The surface this binder covers is a stretch of β-sheet and its flanking loops on a Bacteroidota membrane protein, of which the sequence shown may be a single domain. Aromatic side chains lie across the strands, with polar and charged groups around them. The binder is a 63-residue helical miniprotein that presents its second and third helices to this face.

Target sequence: MILIPNNKINSSTIINSSYGDTSTCAFVEVGVAYTVNLDRAIEVMRDEIMKHPLLIDHRTEEDKKKGFPEVIIRVINLGDSAITLRAWAWASSAATAYSMKCDLLKSVKERFDAENIEIPYPYLNVVNA

Starting binder: MSESERIYERFMEIAAQPDPDLDELDALMEEHRDLMDRDGYPPEANAFQTRMIHAFFRLMEAQ

Co-folded model of the target and the binder:
């Protein structure tokens, strides 16, 4: 926290109202096969994201007291071919959030491969023929 | 009222209901993110997105 009770110096003060809102949440989504242990996939995904240097902790003090993790990950969809996991990962700006998301899509995929967590191919529904 | 603010107001209206429909709230956050991608992340819209995400997390935890 920066306390600037009286700032008569140049443009540094105009940052106060906007820089507090420059933090941007990346939605990092990956699909896993229906046979995957979801709790394990979520924890492997979180571990990988927590390593990224652009990640910031955007939790309020109340969130921390409630035990919220820094990176929240949830199943958001049971799709035709895959179960979608979404991680909410915060960065300091829109540009760094985009860069971090791109890095994480690659590194999470590579980590899932190393952990034998299947990212499925699209399924054909042959029973409707 | 901006398109971003209309989405935010709708989100908060649903979030205030006794048993809010989390699927609908998620869809609104996605719609708003698509809008921000189109508009280059204006500060006001980014602040709305941040508020929606935090409110969404608190509702998810309450389950």

Every structure and every change in binding described here comes from computer prediction, with no lab measurement behind it. Each mutant is built on, and compared with, the best design so far, called the working design.

## Mutant 1: F57S

Q: What does F57S, a swap from aromatic to small and polar in the binder's third helix, do?

A: Predicted affinity is essentially unchanged. The phenylalanine rests against target I72 and W88, while serine only grazes I72. Elsewhere, binder H54 gains packing on target W90 and binder E61 forms a salt bridge with target R74, which may offset the loss. The working design keeps F57.

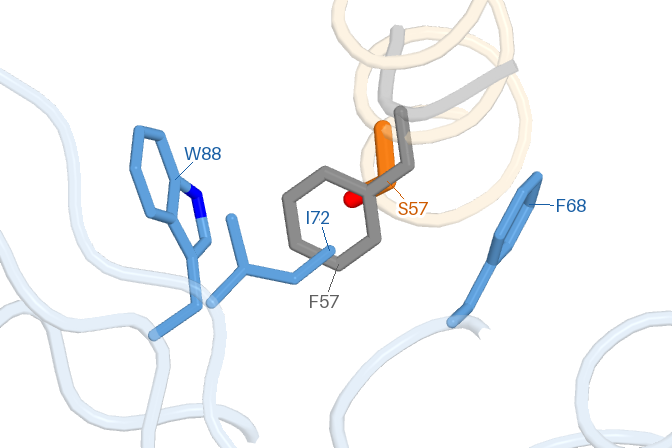
F57S near target F68, I72 and W88, with the old side chain in gray, the new one in orange and target residues in blue. Here and below, any dashes link polar atoms that lie close in one sampled model; the text follows the consensus of the predictions, so the two can differ.

## Mutant 2: I53Q

Q: How does the binder respond to I53Q, one turn earlier in the same helix?

A: It ranks far lower. The isoleucine sits in a hydrophobic patch formed by target C25, F27, W88 and W90. With glutamine there is no reliable prediction of how the proteins meet, but burying a polar amide among those rings is probably costly. I53 stays.

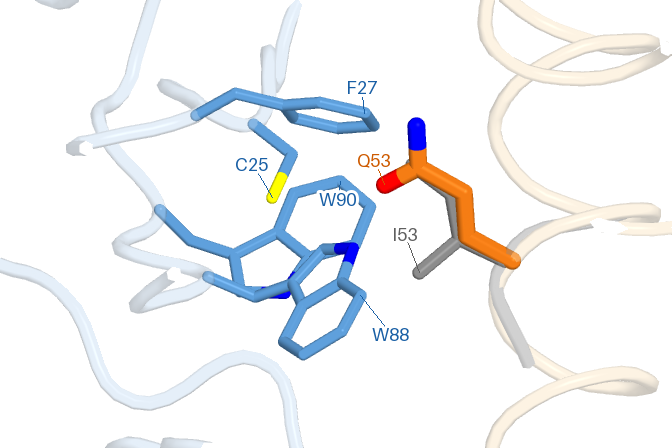
I53Q overlaid on the earlier design's pose, with target C25, F27, W88 and W90.

## Mutant 3: I53M/F57Q/R58E

Q: What happens when the third helix takes I53M/F57Q/R58E together?

A: The calculation strongly disfavors the combination, and it is dropped. No trustworthy pose emerges. Methionine changes the shape offered to the aromatic patch, glutamine replaces the ring against target I72 and W88, and glutamate reverses a charge that only brushed target T60 and D63. Any of these could contribute.

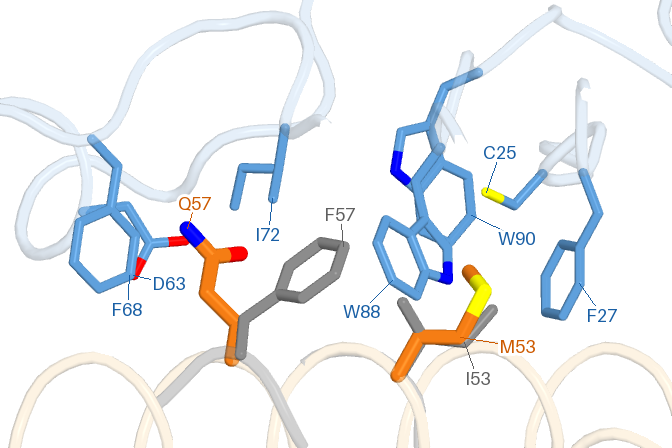
I53M/F57Q overlaid on the earlier design's pose, with target C25, F27, D63, F68, I72, W88 and W90.

## Mutant 4: R33Q

Q: What is the effect of R33Q, which removes a charge from the second helix?

A: This mutant is predicted to bind more tightly. Arginine hydrogen-bonds to the backbone of target C25 and lies against target F27, and glutamine keeps only the F27 contact. The hydrogen bond appears dispensable, though the contacts do not explain the gain. R33Q joins the working design.

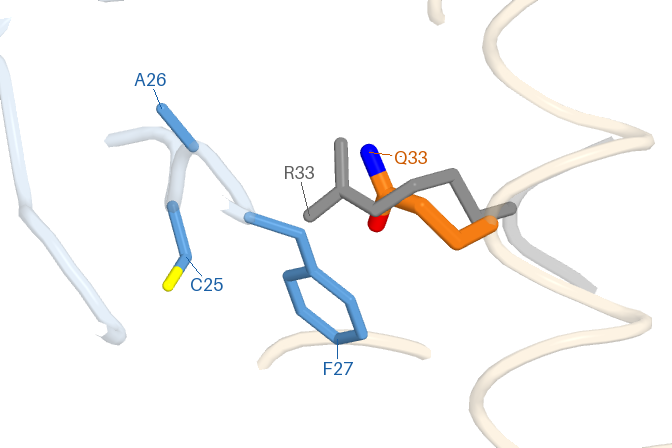
R33Q beside target C25, A26 and F27.

## Mutant 5: D26Y

Q: How does D26Y, an aromatic in place of an acid in the second helix, fare?

A: Predicted affinity decreases sharply. Aspartate forms a salt bridge with target R86, whereas tyrosine hydrogen-bonds to R86 and leans on target W88. Binder F56 loses its own contact with W88, although binder H54 gains one with target W90. The bulky ring may disturb the packing around W88. D26 remains.

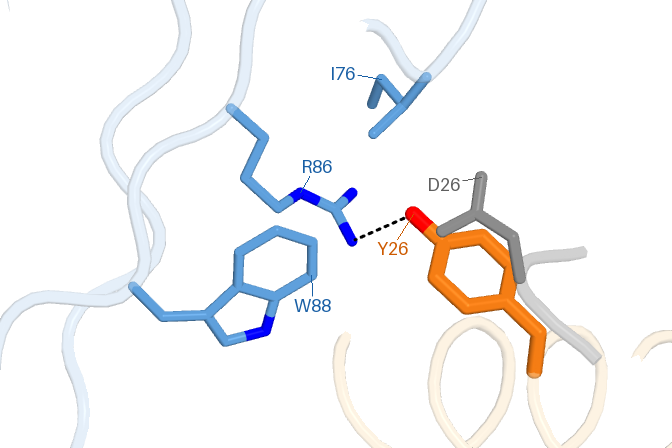
D26Y with target I76, R86 and W88.

## Mutant 6: I53K

Q: What does a positive charge in the third helix, I53K, do?

A: The result is a much poorer predicted binder, with no dependable pose. Lysine has a long hydrocarbon stem, but its charged tip would likely give up water to fit against target C25, F27, W88 and W90, where isoleucine pays no such price. The mutation is discarded.

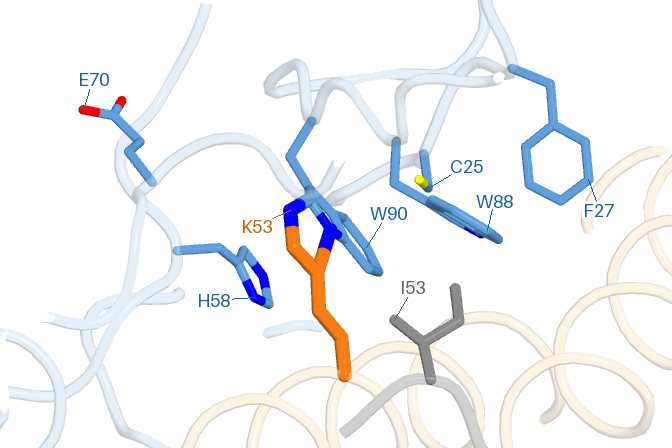
I53K with target C25, F27, H58, E70, W88 and W90.

## Mutant 7: E61M

Q: Near the end of the third helix, what comes of E61M?

A: The mutant ranks higher. In the working design, glutamate pairs with target K66 and touches target F68. Methionine gives up the salt bridge and keeps the F68 contact, while binder H54 gains packing on target W90. A flexible, nonpolar side chain plausibly suits the F68 ring better, and an exposed salt bridge is often worth little. E61M is carried forward.

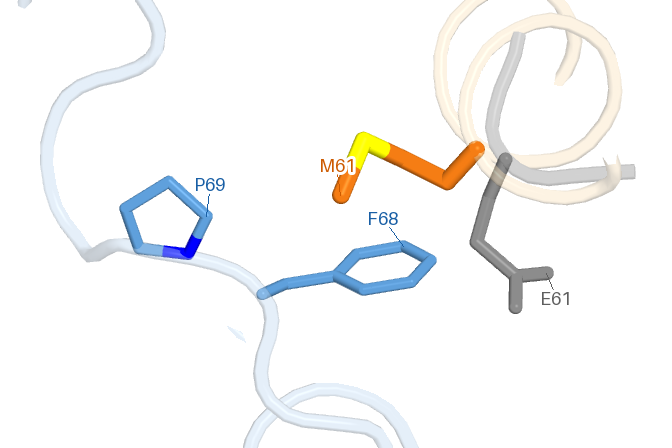
E61M near target F68 and P69, with the old binder overlaid on the new pose.

## Mutant 8: I53H/M61F

Q: What about putting rings at two third-helix positions with I53H/M61F?

A: Predicted binding is far weaker, and the pose is uncertain. Histidine puts a flat, polar ring where isoleucine meets the aromatic patch, and phenylalanine stiffens the side chain facing target F68. The earlier results make position 53 the likelier cause, but the two effects are not separated. Neither mutation is kept.

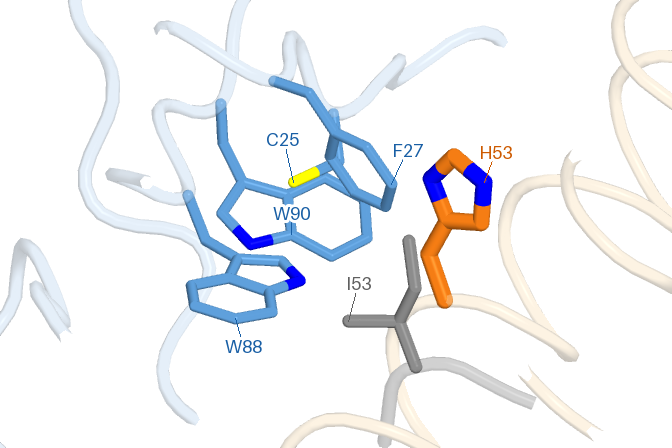
I53H with target C25, F27, W88 and W90.

## Mutant 9: T50I/F57L

Q: How does the third helix take the aliphatic pair T50I/F57L?

A: Predicted affinity increases. Threonine at 50 touches target W90, and isoleucine keeps that contact while reaching target D21. Leucine at 57 covers target I72 and W88, as phenylalanine did. Binder N46 also gains a hydrogen bond to the D21 backbone, and binder M61 reaches I72.

The helix seems to seat more closely at both ends, though neither mutation can be credited alone. Both enter the working design.

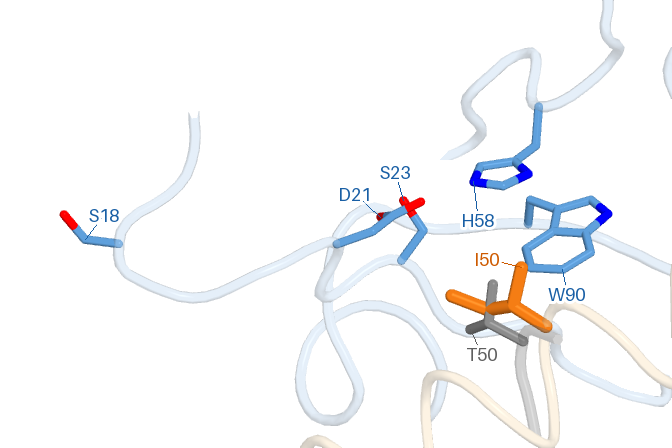
T50I with target S18, D21, S23, H58 and W90.

## Mutant 10: D26K/M29V/F48L

Q: What follows from D26K/M29V/F48L, which changes both the second and third helices?

A: The calculation favors this mutant. Lysine at 26 gives up the salt bridge to target R86 and only skims I76 and R86. Valine at 29 lies against target F27, as methionine did, and position 48 makes no consistent target contact before or after. Binder Q33, whose contact with F27 had lapsed, regains it. Binder I50 reaches target S23, and binder E30 no longer sits close to the like charge of target E29.

A small shift in seating may explain the gain, which belongs to the set as a whole. The salt bridge from position 26 is evidently optional, so its loss alone is unlikely to explain D26Y. All three mutations are carried forward.

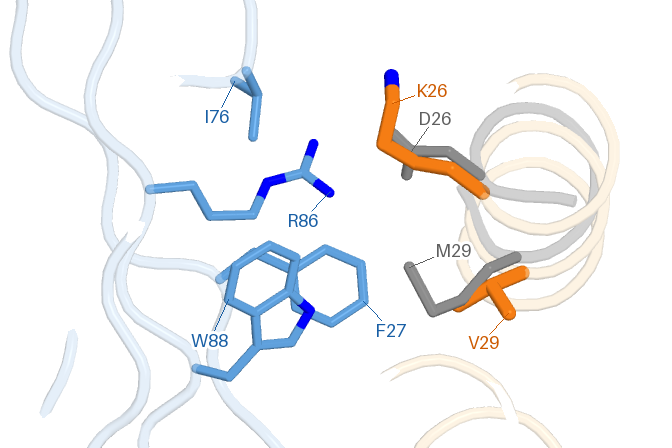
M29V/D26K with target F27, I76, R86 and W88.

## Mutant 11: F56M

Q: Does F56M in the third helix change anything?

A: The mutant ranks about level with the working design. Methionine lies against target W88 just as phenylalanine does, although binder E30 loses its packing on target R86. This contact seems to need nonpolar surface more than a ring. F56 is retained.

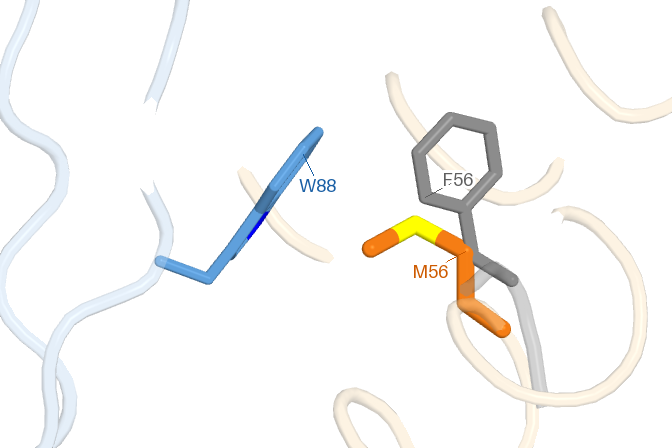
F56M beside target W88.

## Mutant 12: I53V/L57S

Q: What happens when I53V/L57S shortens two side chains on the third helix?

A: This is a far poorer predicted binder, and its pose cannot be trusted. Valine offers less surface to target C25, F27 and W90, while serine removes the nonpolar cover from target I72 and W88. Serine at 57 was tolerated in the starting design, which casts suspicion on valine, but the background has changed and the losses may compound. Both mutations are set aside.

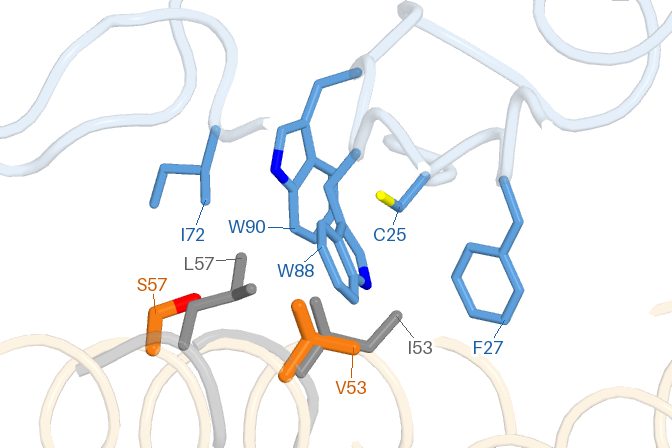
I53V/L57S overlaid on the earlier design's pose, with target C25, F27, I72, W88 and W90.

## Mutant 13: I50S

Q: How does I50S, a small hydroxyl side chain in the third helix, compare?

A: It is predicted to bind more weakly. Isoleucine packs against target D21, S23 and W90, whereas serine keeps W90 and hydrogen-bonds to the S23 backbone. Binder N46 trades its bond to the D21 backbone for one to target T24, and binder V29 and E30 lose packing on target F27 and R86.

New contacts from binder H54 to target D63 and binder M61 to target P69 do not make up the difference. Filling the space beside the loop seems to matter more than an added hydrogen bond, and I50 stays.

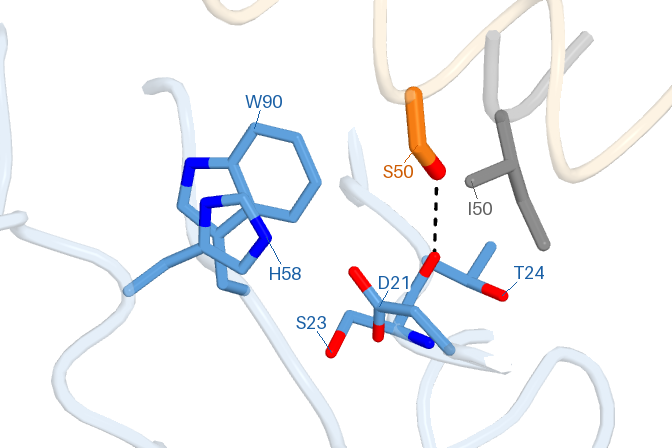
I50S with target D21, S23, T24, H58 and W90.

## Mutant 14: Q33L

Q: What does making the second helix more hydrophobic with Q33L do?

A: Predicted affinity decreases. Both side chains rest on target F27, so the contacts offer no clear reason. This spot may be partly exposed to water, which would suit a polar tip. The working design keeps Q33.

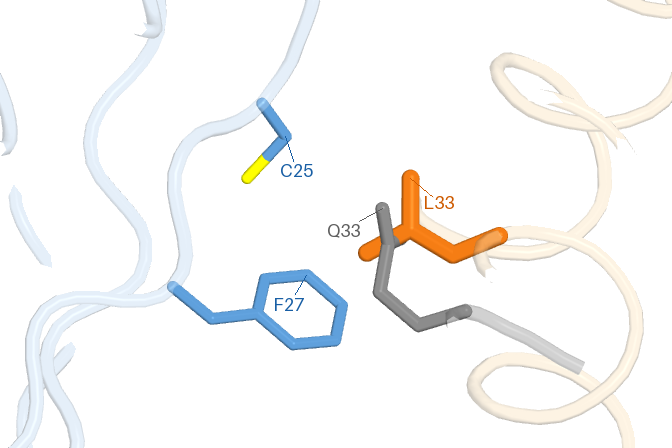
Q33L beside target C25 and F27.

## Mutant 15: Q33R

Q: What happens when Q33R restores the starting residue?

A: The calculation shows no real preference. Arginine keeps the contact with target F27 and recovers its hydrogen bond to the target C25 backbone, while binder E30 loses packing on target R86. Glutamine's earlier advantage thus appears to depend on the surrounding sequence. Q33 remains.

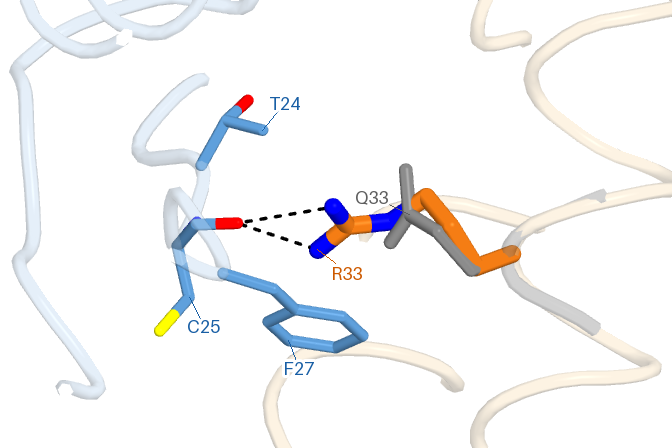
Q33R with target T24, C25 and F27.

## Mutant 16: N46I

Q: Early in the third helix, what is the effect of N46I?

A: The mutant ranks far lower, with no credible pose. Asparagine hydrogen-bonds to the backbone of target D21 and S23. Isoleucine is similar in size but its side chain cannot make such bonds, so it probably leaves the loop's polar groups without a partner. N46 is kept.

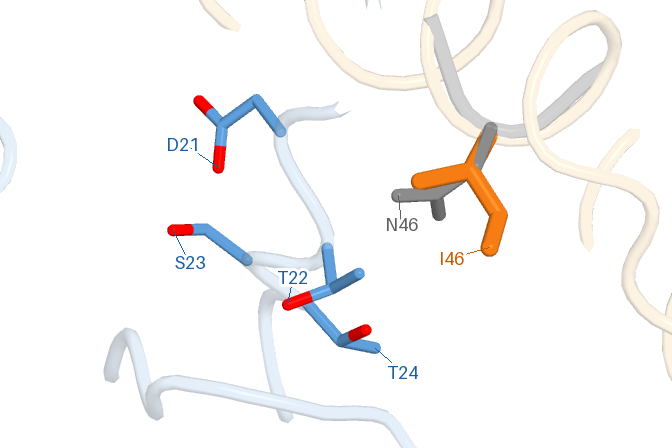
N46I overlaid on the earlier design's pose, with target D21, T22, S23 and T24.

## The final design

The best design overall is mutant 10, which carries D26K/M29V/R33Q/F48L/T50I/F57L/E61M relative to the start. It ranks far higher than the starting binder, and its interface is predicted with confidence.

Final binder: MSESERIYERFMEIAAQPDPDLDELKALVEEHQDLMDRDGYPPEANALQIRMIHAFLRLMMAQ

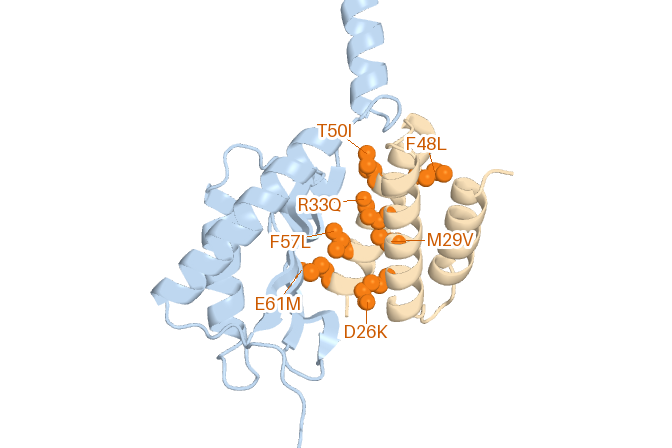
The final complex, with the target in pale blue, the binder in pale orange and side chains that differ from the start as orange spheres.

## What this target wants

The predictions favor a nonpolar stripe along the binder's third helix. At its center is I53, against target C25, F27 and W90. Every mutant that changes it ranks far lower, although only glutamine and lysine are tested alone. I50 fills the space between target W90 and the D21–S23 loop, where serine does less well. Positions 56 and 57 are more forgiving, with phenylalanine or methionine at 56 and phenylalanine or leucine at 57 all reaching target W88. At 61, methionine is favored over glutamate against target F68.

Around that stripe, the predictions favor selected polar groups, above all N46 bonding to the target's loop backbone, and glutamine or arginine at 33 beside target F27. The final model also has binder E30 paired with target R86, binder R58 with target D63, and binder H54 bonded to target H58, though none of these is tested in isolation.

The changes to avoid, by these calculations, are polar or charged residues at 53, tyrosine at 26, serine at 50, and hydrophobic replacements such as isoleucine at 46 or leucine at 33.